Side-chain swaps in an antibody Fv against a VapC family toxin

The binder covers a largely helical surface of a type II toxin-antitoxin system VapC family toxin from Betaproteobacteria, where aromatic and aliphatic side chains lie among charged ones. All structures and binding changes described here are computed, and none has been checked by experiment.

Target sequence: MPLLDASAILAYLHGEPGWQAVEPAILDGSAYASPVNVAEVLGKLIDRGVPPDDAQASLAILDLKPLPFAAQEATETARLRAQTRSRGLSLGDRACLATARLHGMAVVTADRVWLDLADSLRLDIQCIRPDASASH

Starting Fv: VH: QVQLVQSGAEVKKPGASVKVSCKASGYTFLVHAINWVRQAPGQGLEWMGNIIFYDGDTNYNEKFKNRVTMTRDTSTSTVYMELSSLRSEDTAVYYCARGPPSQWKYWGQGTLVTVSS VL: DIVMTQSPDSLAVSLGERATINCKSSQSLFLSQVNKNGLTWYQQKPGQPPKLLIYWASTRASGVPDRFSGSGSGTDFTLTISSLQAEDVAVYYCQNFYEYPVTFGGGTKVEIK

Folding the sequences together gives this model.
């Protein structure tokens, strides 16, 4: 049950390196996203000049399964602040990690820095970017 | 139902430019890129690049990077591929195709561009 | 750039017999993140655009008959038509989507013997 962060979703939408690693979960209907990360994606599309209705329609086609972001997710997001502050993670990044931890989900991200947190947060974190040894 | 309709055949002189259009209909706004693929007479397929319809981001094949420009007009659901500094070896059928490179399910009918002196 | 090499260049097969088309890539197309290969197969008939057959090396596209199957991994891939029909006369292309640029094989022409 992969939980996609905003960077993974954007990589798929734009065909950025690693987009291929996201596609199977989209196609088989197993991909999840927090509403916080959906809001981040929509905001970035709007900042690029995409009309809001078109941005929403673009995400709707992906058919990402939503997860609630309620009081327990908010509390867990705050708990992660001390563990992640030195790494420069945003509120949205912590919301994704907190949601994954509460629901026992694997996290899929384009940000390799998150891999350093896997053990300390007891999370399965996958980075979509190709290994440095992979060919071009 | 999704259709991709391309502009008509073109005859050009070497050194000129050509601009081929690809209009999408049967709405689904489009997470998917529009890709351009060409095929010289009796030859195989060659990917030129793609454009993300809703924001205009592009990925070009390095072979064409300095000669190709892809643009889109969201109000008419149309993408354009412009190829400049044409040579006789640019004579080909130019196709647009919708989707990520993993699965181009929808293709335009093709546009023959003939470059002759 | 990943070079895609198809063999044979052409193939003549009797109706109802098996047709086998090979595709070899200059490097592995295997994506370990998803345990799948970044390869797609297309069919093209004269005067028509290509038609999607198989993606992710082995997944049949919607509406494609069961006689079409894809197999292989890493650098070696195969398209099989288990029982050739008259409407299967076409040129077949493999395509890399493991990385940019997207590259195609040279094509394999399949004809009725």
């Amino acid at each position: 049950m992969p939980l996609l962060d905003a960077s993974a979703i954007l990589a798929y939408l734009h065909g950025e390196p690693g987009w291929q690693a996201v596609e199977p979960a989209i196609l088989d209907g197993s991909a999840y996203a927090s509403p916080v990360n959906v809001a981040e994606v929509l905001g970035k599309l709007i900042d690029r000049g995409v009309p809001p209705d078109d941005a929403q329609a673009s995400l709707a086609i992906l058919d990402l399964k939503p997860l609630p972001f309620a009081a327990q997710e908010a509390t867990e997001t705050a708990r992660l602040r001390a563990q992640t502050r030195s790494r420069g993670l945003s509120l949205g990044d912590r919301a994704c990690l907190a949601t994954a931890r509460l629901h026992g989900m694997a996290v899929v991200t384009a940000d390799r820095v998150w891999l350093d947190l896997a053990d300390s947060l007891r999370l399965d974190i996958q980075c979509i970017r190709p290994d440095a040894s992979a060919s071009h | 139902q999704v259709q991709l309709v391309q502009s008509g055949a073109e005859v050009k002189k070497p050194g000129a430019s050509v601009k081929v259009s690809c209009k999408a209909s049967g709405y689904t706004f489009l997470v998917h890129a529009i890709n351009w693929v060409r095929q010289a007479p009796g030859q195989g397929l060659e990917w030129m690049g793609n454009i993300i319809f809703y924001d205009g981001d592009t990925n070009y094949n390095e072979k064409f990077k300095n000669r190709v420009t892809m643009t889109r007009d969201t109000s008419t659901s149309t993408v354009y591929m412009e190829l400049s500094s044409l040579r006789s070896e640019d004579t080909a059928v130019y196709y647009c195709a919708r989707g990520p490179p993993s699965q181009w399910k929808y293709w335009g009918q093709g546009t023959l561009v003939t470059v002759s002196s | 750039d990943i070079v895609m090499t198809q063999s044979p260049d052409s193939l003549a097969v009797s109706l109802g017999e098996r047709a086998t088309i090979n595709c070899k890539s200059s490097q592995s197309l295997f994506l370990s993140q998803v345990n799948k290969n970044g390869l797609t197969w297309y069919q093209q008939k004269p005067g028509q655009p290509p038609k999607l057959l198989i993606y992710w090396a082995s997944t049949r596209a919607s509406g494609v008959p069961d006689r079409f199957s894809g197999s292989g991994s890493g650098t070696d891939f195969t398209l099989t038509i288990s029982s050739l029909q008259a409407e299967d006369v076409a040129v077949y292309y493999c395509q890399n989507f493991y990385e940019y640029p997207v590259t195609f094989g040279g094509g394999t022409k399949v004809e009725i013997k």

Numbering is sequential along each chain. Binder residues are marked VH or VL, and unmarked residues belong to the target. At the outset, CDR-H1 lies against L13, I61 and L62, CDR-H2 meets H14, R48 and V50, and CDR-H3 and the VL loops share the stretch from W19 to P24. Each variant is compared with its parent, the best design up to that point.

(1) VL L31I with VL E99S leaves predicted binding essentially unchanged, and the parent is kept. In CDR-L1, isoleucine packs against Q20 as leucine does, while VL 99 in CDR-L3 only grazes the target with either side chain. Elsewhere, VH P100 gains packing on L27 and VH S102 loses it on W19.

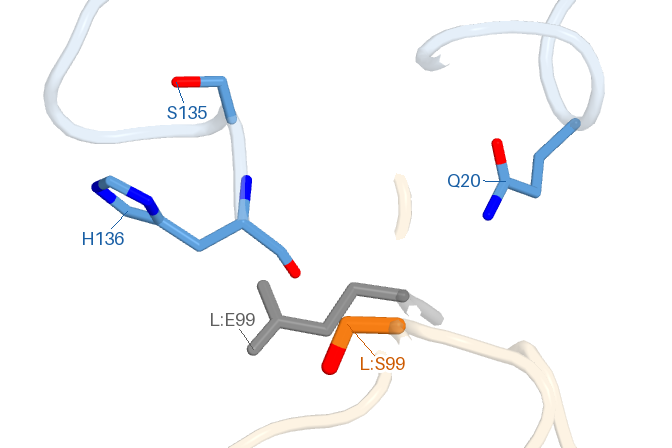
VL E99S near Q20, S135 and H136, with the old side chain gray, the new one orange and target residues blue, as in all close-ups. Each close-up shows one of several predicted models, with close polar atoms joined by dashes; the text counts only contacts that most of the models share.

(2) VH D55N with VL W56R is predicted to weaken binding greatly, and no reliable complex emerges. In the parent, VH D55 of CDR-H2 hydrogen-bonds to H14 and forms a salt bridge with R48. VL W56 of CDR-L2 rests on Q20 and P24 and hydrogen-bonds to E23. Arginine may be a poor substitute for that broad ring, but the two effects cannot be separated.

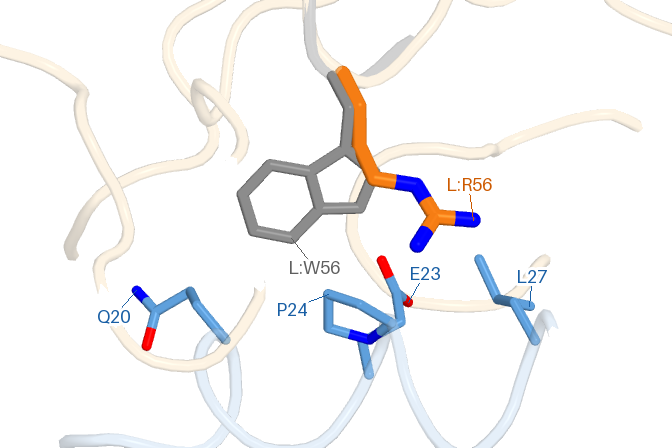
VL W56R overlaid on the parent's pose, with Q20, E23, P24 and L27.

(3) VH P100N with VL L31I is favored by the calculation and becomes the parent. In CDR-H3, proline only brushes Y12 and E23, whereas asparagine packs against L27. VL I31 keeps the Q20 contact, and VL Q33 gains a backbone hydrogen bond to Q126. Since VL L31I also appears in the neutral first variant, the asparagine is the likelier contributor, though it is never tested alone.

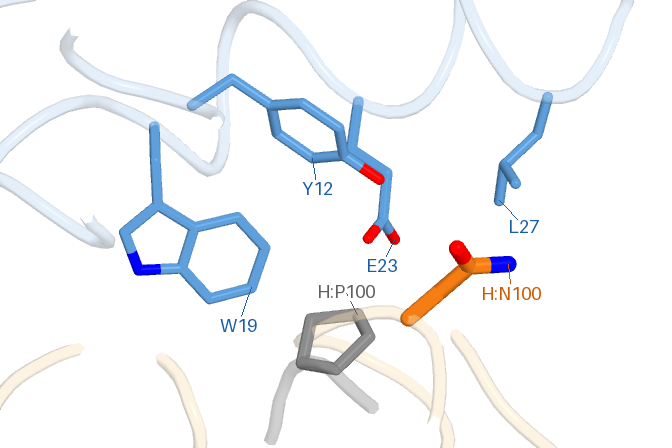
VH P100N among Y12, W19, E23 and L27.

(4) VH Q103Y with VL V34F sharply reduces predicted binding. VH Q103 in CDR-H3 lies at the fringe of L27, and VL V34 in CDR-L1 fits against A21 and P24. Either new aromatic ring might crowd this helical face, but the variant has no dependable pose in which to check.

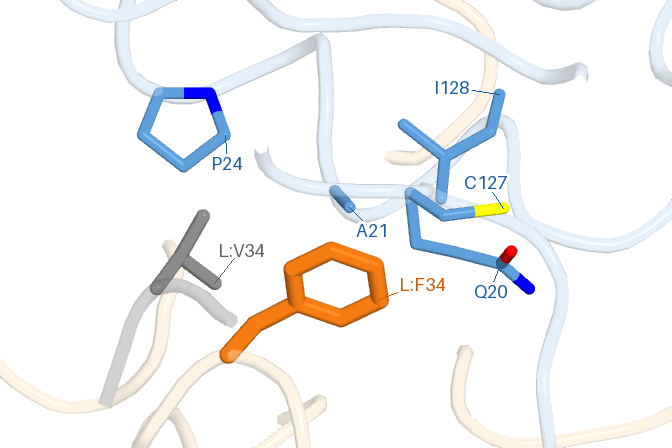
VL V34F with Q20, A21, P24, C127 and I128.

(5) VH L30K with VH S102F is strongly disfavored, and the model cannot place the Fv with confidence. The parent's VH L30, in CDR-H1, packs on D54. Its VH S102, in CDR-H3, touches W19 and hydrogen-bonds to E23 through both backbone and side chain. Lysine could in principle suit D54, whereas phenylalanine adds bulk and removes a hydroxyl, making it the more plausible cause.

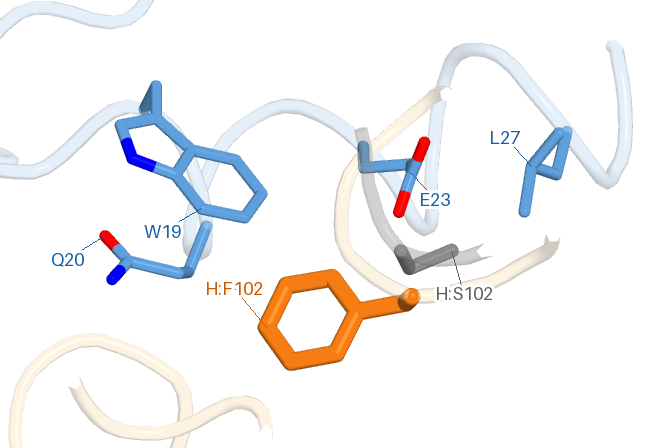
VH S102F beside W19, Q20, E23 and L27.

(6) VH F29L with VH N100R leaves predicted binding about level, so neither swap is retained. The smaller leucine in CDR-H1 gives up packing on I61. Arginine keeps the L27 contact and reaches the backbone of I61 with a hydrogen bond, while VL Q33 loses its hold on Q126. These gains and losses may cancel.

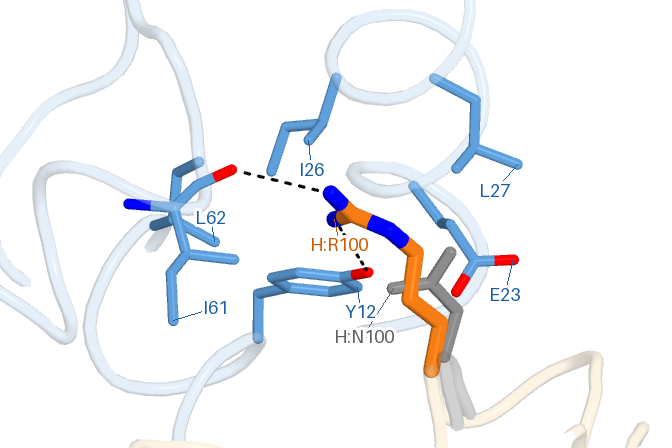
VH N100R with Y12, E23, L27, I61 and L62.

(7) VH L30I with VH I52V has no appreciable predicted effect, and the parent stands. Isoleucine at VH 30 touches S58 as well as D54, and valine in CDR-H2 still packs on H14, although VH Y54 no longer does. Both sites seem to accept a similar aliphatic side chain.

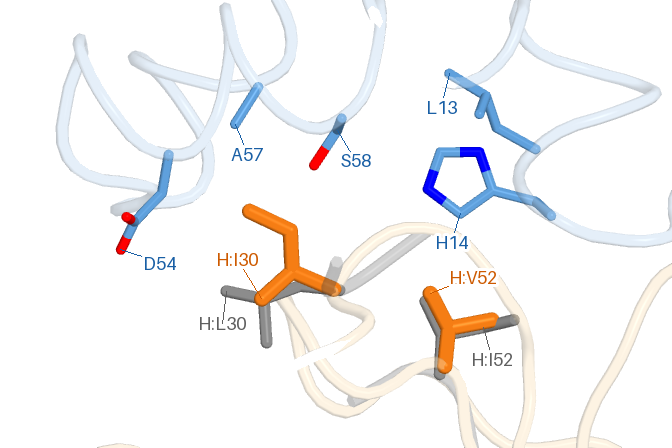
VH L30I and VH I52V near L13, H14, D54 and S58.

(8) VH D55L with VH S102A is predicted to weaken binding severely, leaving no trustworthy pose. Leucine cannot reproduce the aspartate's polar bonds to H14 and R48, and alanine lacks the hydroxyl that serine offers E23. Alanine is small, so any harm at VH 102 would more likely reflect lost hydrogen bonding than crowding.

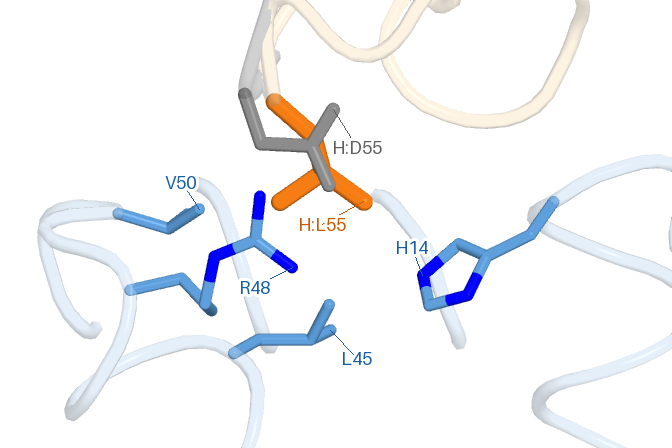
VH D55L with H14, L45, R48 and V50.

(9) VH S102T with VL E99Q is heavily disfavored, and its binding mode is unresolved. VL E99 makes only a glancing contact with Q20, and its replacement was tolerated in variant 1, so suspicion falls on VH 102. Threonine keeps a hydroxyl, but its extra methyl group may fit badly beside W19 and E23.

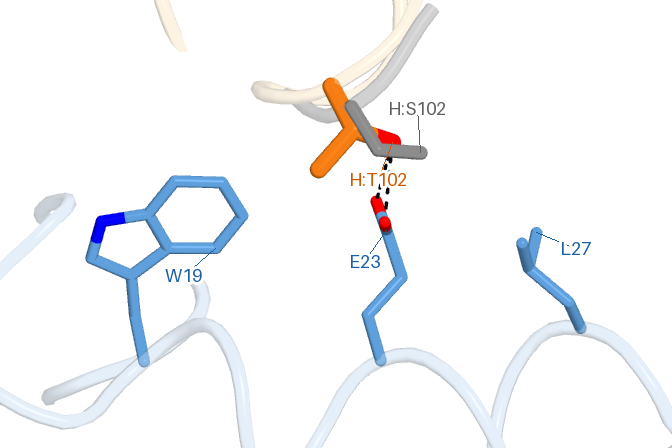
VH S102T next to W19, E23 and L27.

(10) VH Y54N with VL Q33G reduces predicted binding. The CDR-H2 tyrosine hydrogen-bonds to H14 and packs on H14, L45 and V50, whereas asparagine only skims V50 and S58. In CDR-L1, glutamine packs on A21 and Q126 and hydrogen-bonds along Q126 to I128, but glycine scarcely reaches Q126. Both swaps remove contacts, and either could account for the decline.

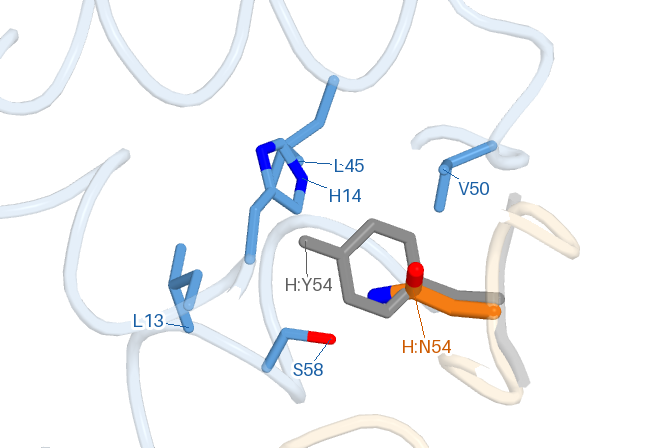
VH Y54N with L13, H14, L45, V50 and S58.

(11) With VH D57I and VH S102T, predicted binding is greatly reduced. Isoleucine in CDR-H2 forfeits the salt bridge to R48 and finds no lasting contact. Threonine still meets W19 and hydrogen-bonds to E23, but the backbone bond to E23 disappears, and VH H32 and VH P101 come away from Y12. The lost charge pair and a shifted CDR-H3 may both contribute.

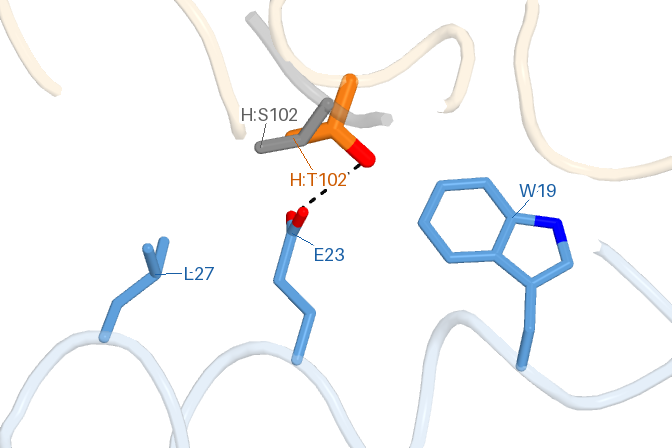
VH S102T in this variant, with W19, E23 and L27.

(12) VH D55L with VL G38V is predicted to strengthen binding, and both swaps pass into the parent. Leucine trades polar bonds for packing on H14 and R48. In CDR-L1, valine reaches W19 and Q20 where glycine had no stable contact, although VL F97 stops packing on Q20. The charge at VH 55 thus appears dispensable, at least alongside this valine, which points to VH S102A as the likelier problem in variant 8.

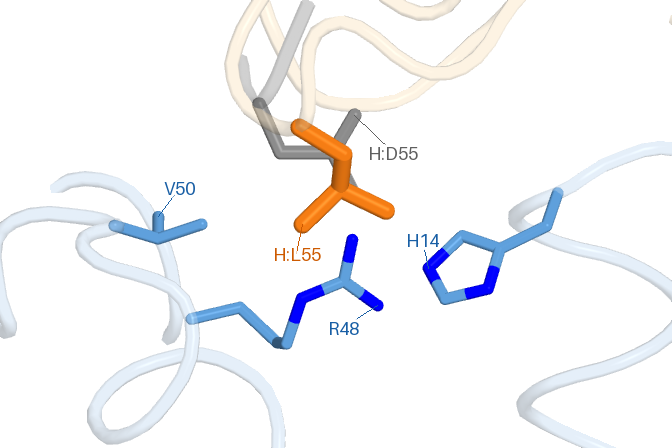
VH D55L against H14, R48 and V50.

(13) VL Y100S with VL V102P improves predicted binding, and the pair is carried forward. Both lie in CDR-L3. The tyrosine only grazes G15, and neither the old valine nor the new residues engage the target consistently. The contacts do not explain the gain, though proline might stiffen the loop.

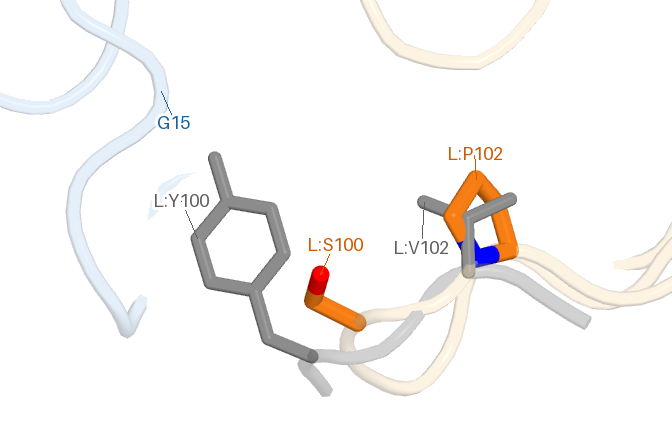
VL Y100S and VL V102P, shown with G15.

(14) VH Y27R with VL Y55F makes little difference to predicted binding and is not adopted. In CDR-H1, arginine replaces a marginal contact with I61 by a salt bridge to D54. In the VL framework, phenylalanine packs on L27 as tyrosine does. The new charge pair may earn little because both partners must shed water to form it.

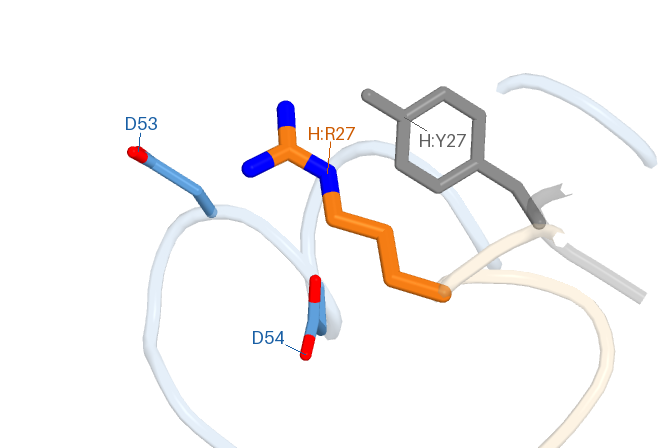
VH Y27R near D53 and D54, with the parent overlaid on the variant's pose.

(15) VH I52S with VL W56Q is disfavored by the calculation. Serine loses the isoleucine's packing on H14. Glutamine, at the margins of P24 and L27, reproduces neither the tryptophan's packing nor its hydrogen bond to E23. A new contact between VL I31 and A21 apparently cannot offset the loss of nonpolar surface at the two sites.

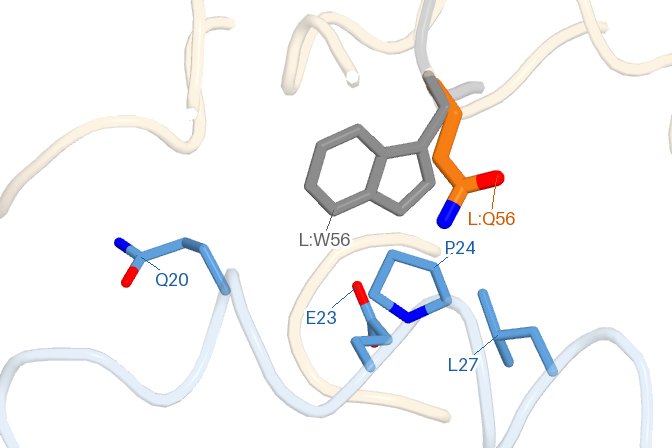
VL W56Q with Q20, E23, P24 and L27.

The best design overall is variant 13, which carries VH D55L and P100N together with VL L31I, G38V, Y100S and V102P. It is predicted to bind far better than the starting Fv, and its interface is modelled with confidence.

Final Fv: VH: QVQLVQSGAEVKKPGASVKVSCKASGYTFLVHAINWVRQAPGQGLEWMGNIIFYLGDTNYNEKFKNRVTMTRDTSTSTVYMELSSLRSEDTAVYYCARGNPSQWKYWGQGTLVTVSS VL: DIVMTQSPDSLAVSLGERATINCKSSQSLFISQVNKNVLTWYQQKPGQPPKLLIYWASTRASGVPDRFSGSGSGTDFTLTISSLQAEDVAVYYCQNFYESPPTFGGGTKVEIK

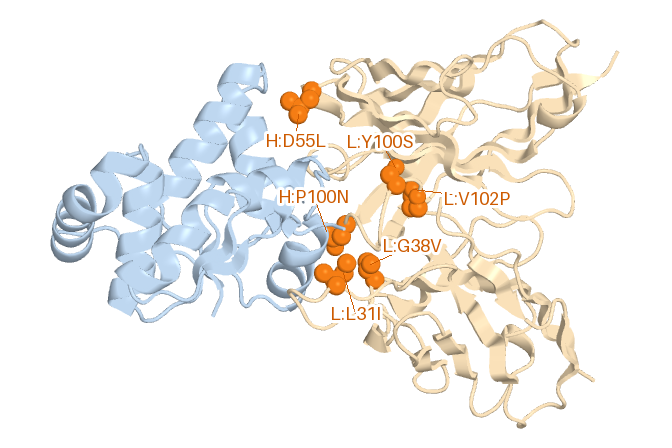
The final complex, with the target pale blue, the binder pale orange and side chains that differ from the start as orange spheres.

The predictions favor a binder that fits closely along W19 to L27. Serine at VH 102 hydrogen-bonds to E23, tryptophan at VL 56 covers Q20 and P24, and aliphatic side chains at VL 31, 34 and 38 pack around Q20, A21 and P24. Asparagine at VH 100 meets L27 and, in the final model, hydrogen-bonds to Y12, while glutamine at VL 33 reaches the backbone of Q126 to I128. Around H14, R48 and V50, the preferred pattern is isoleucine or valine at VH 52, tyrosine at VH 54, leucine at VH 55 and aspartate at VH 57 to pair with R48.

Because every swap came with a partner, the cautions are inferences. The calculations argue most consistently against replacing VH S102 or VL W56. They also discourage adding aromatic rings at VH 103 and VL 34 together, shortening VH Y54 and VL Q33 together, or removing the charge at VH 57. An extra polar bond, such as those made by arginine at VH 27 or VH 100, is no guarantee of better predicted binding.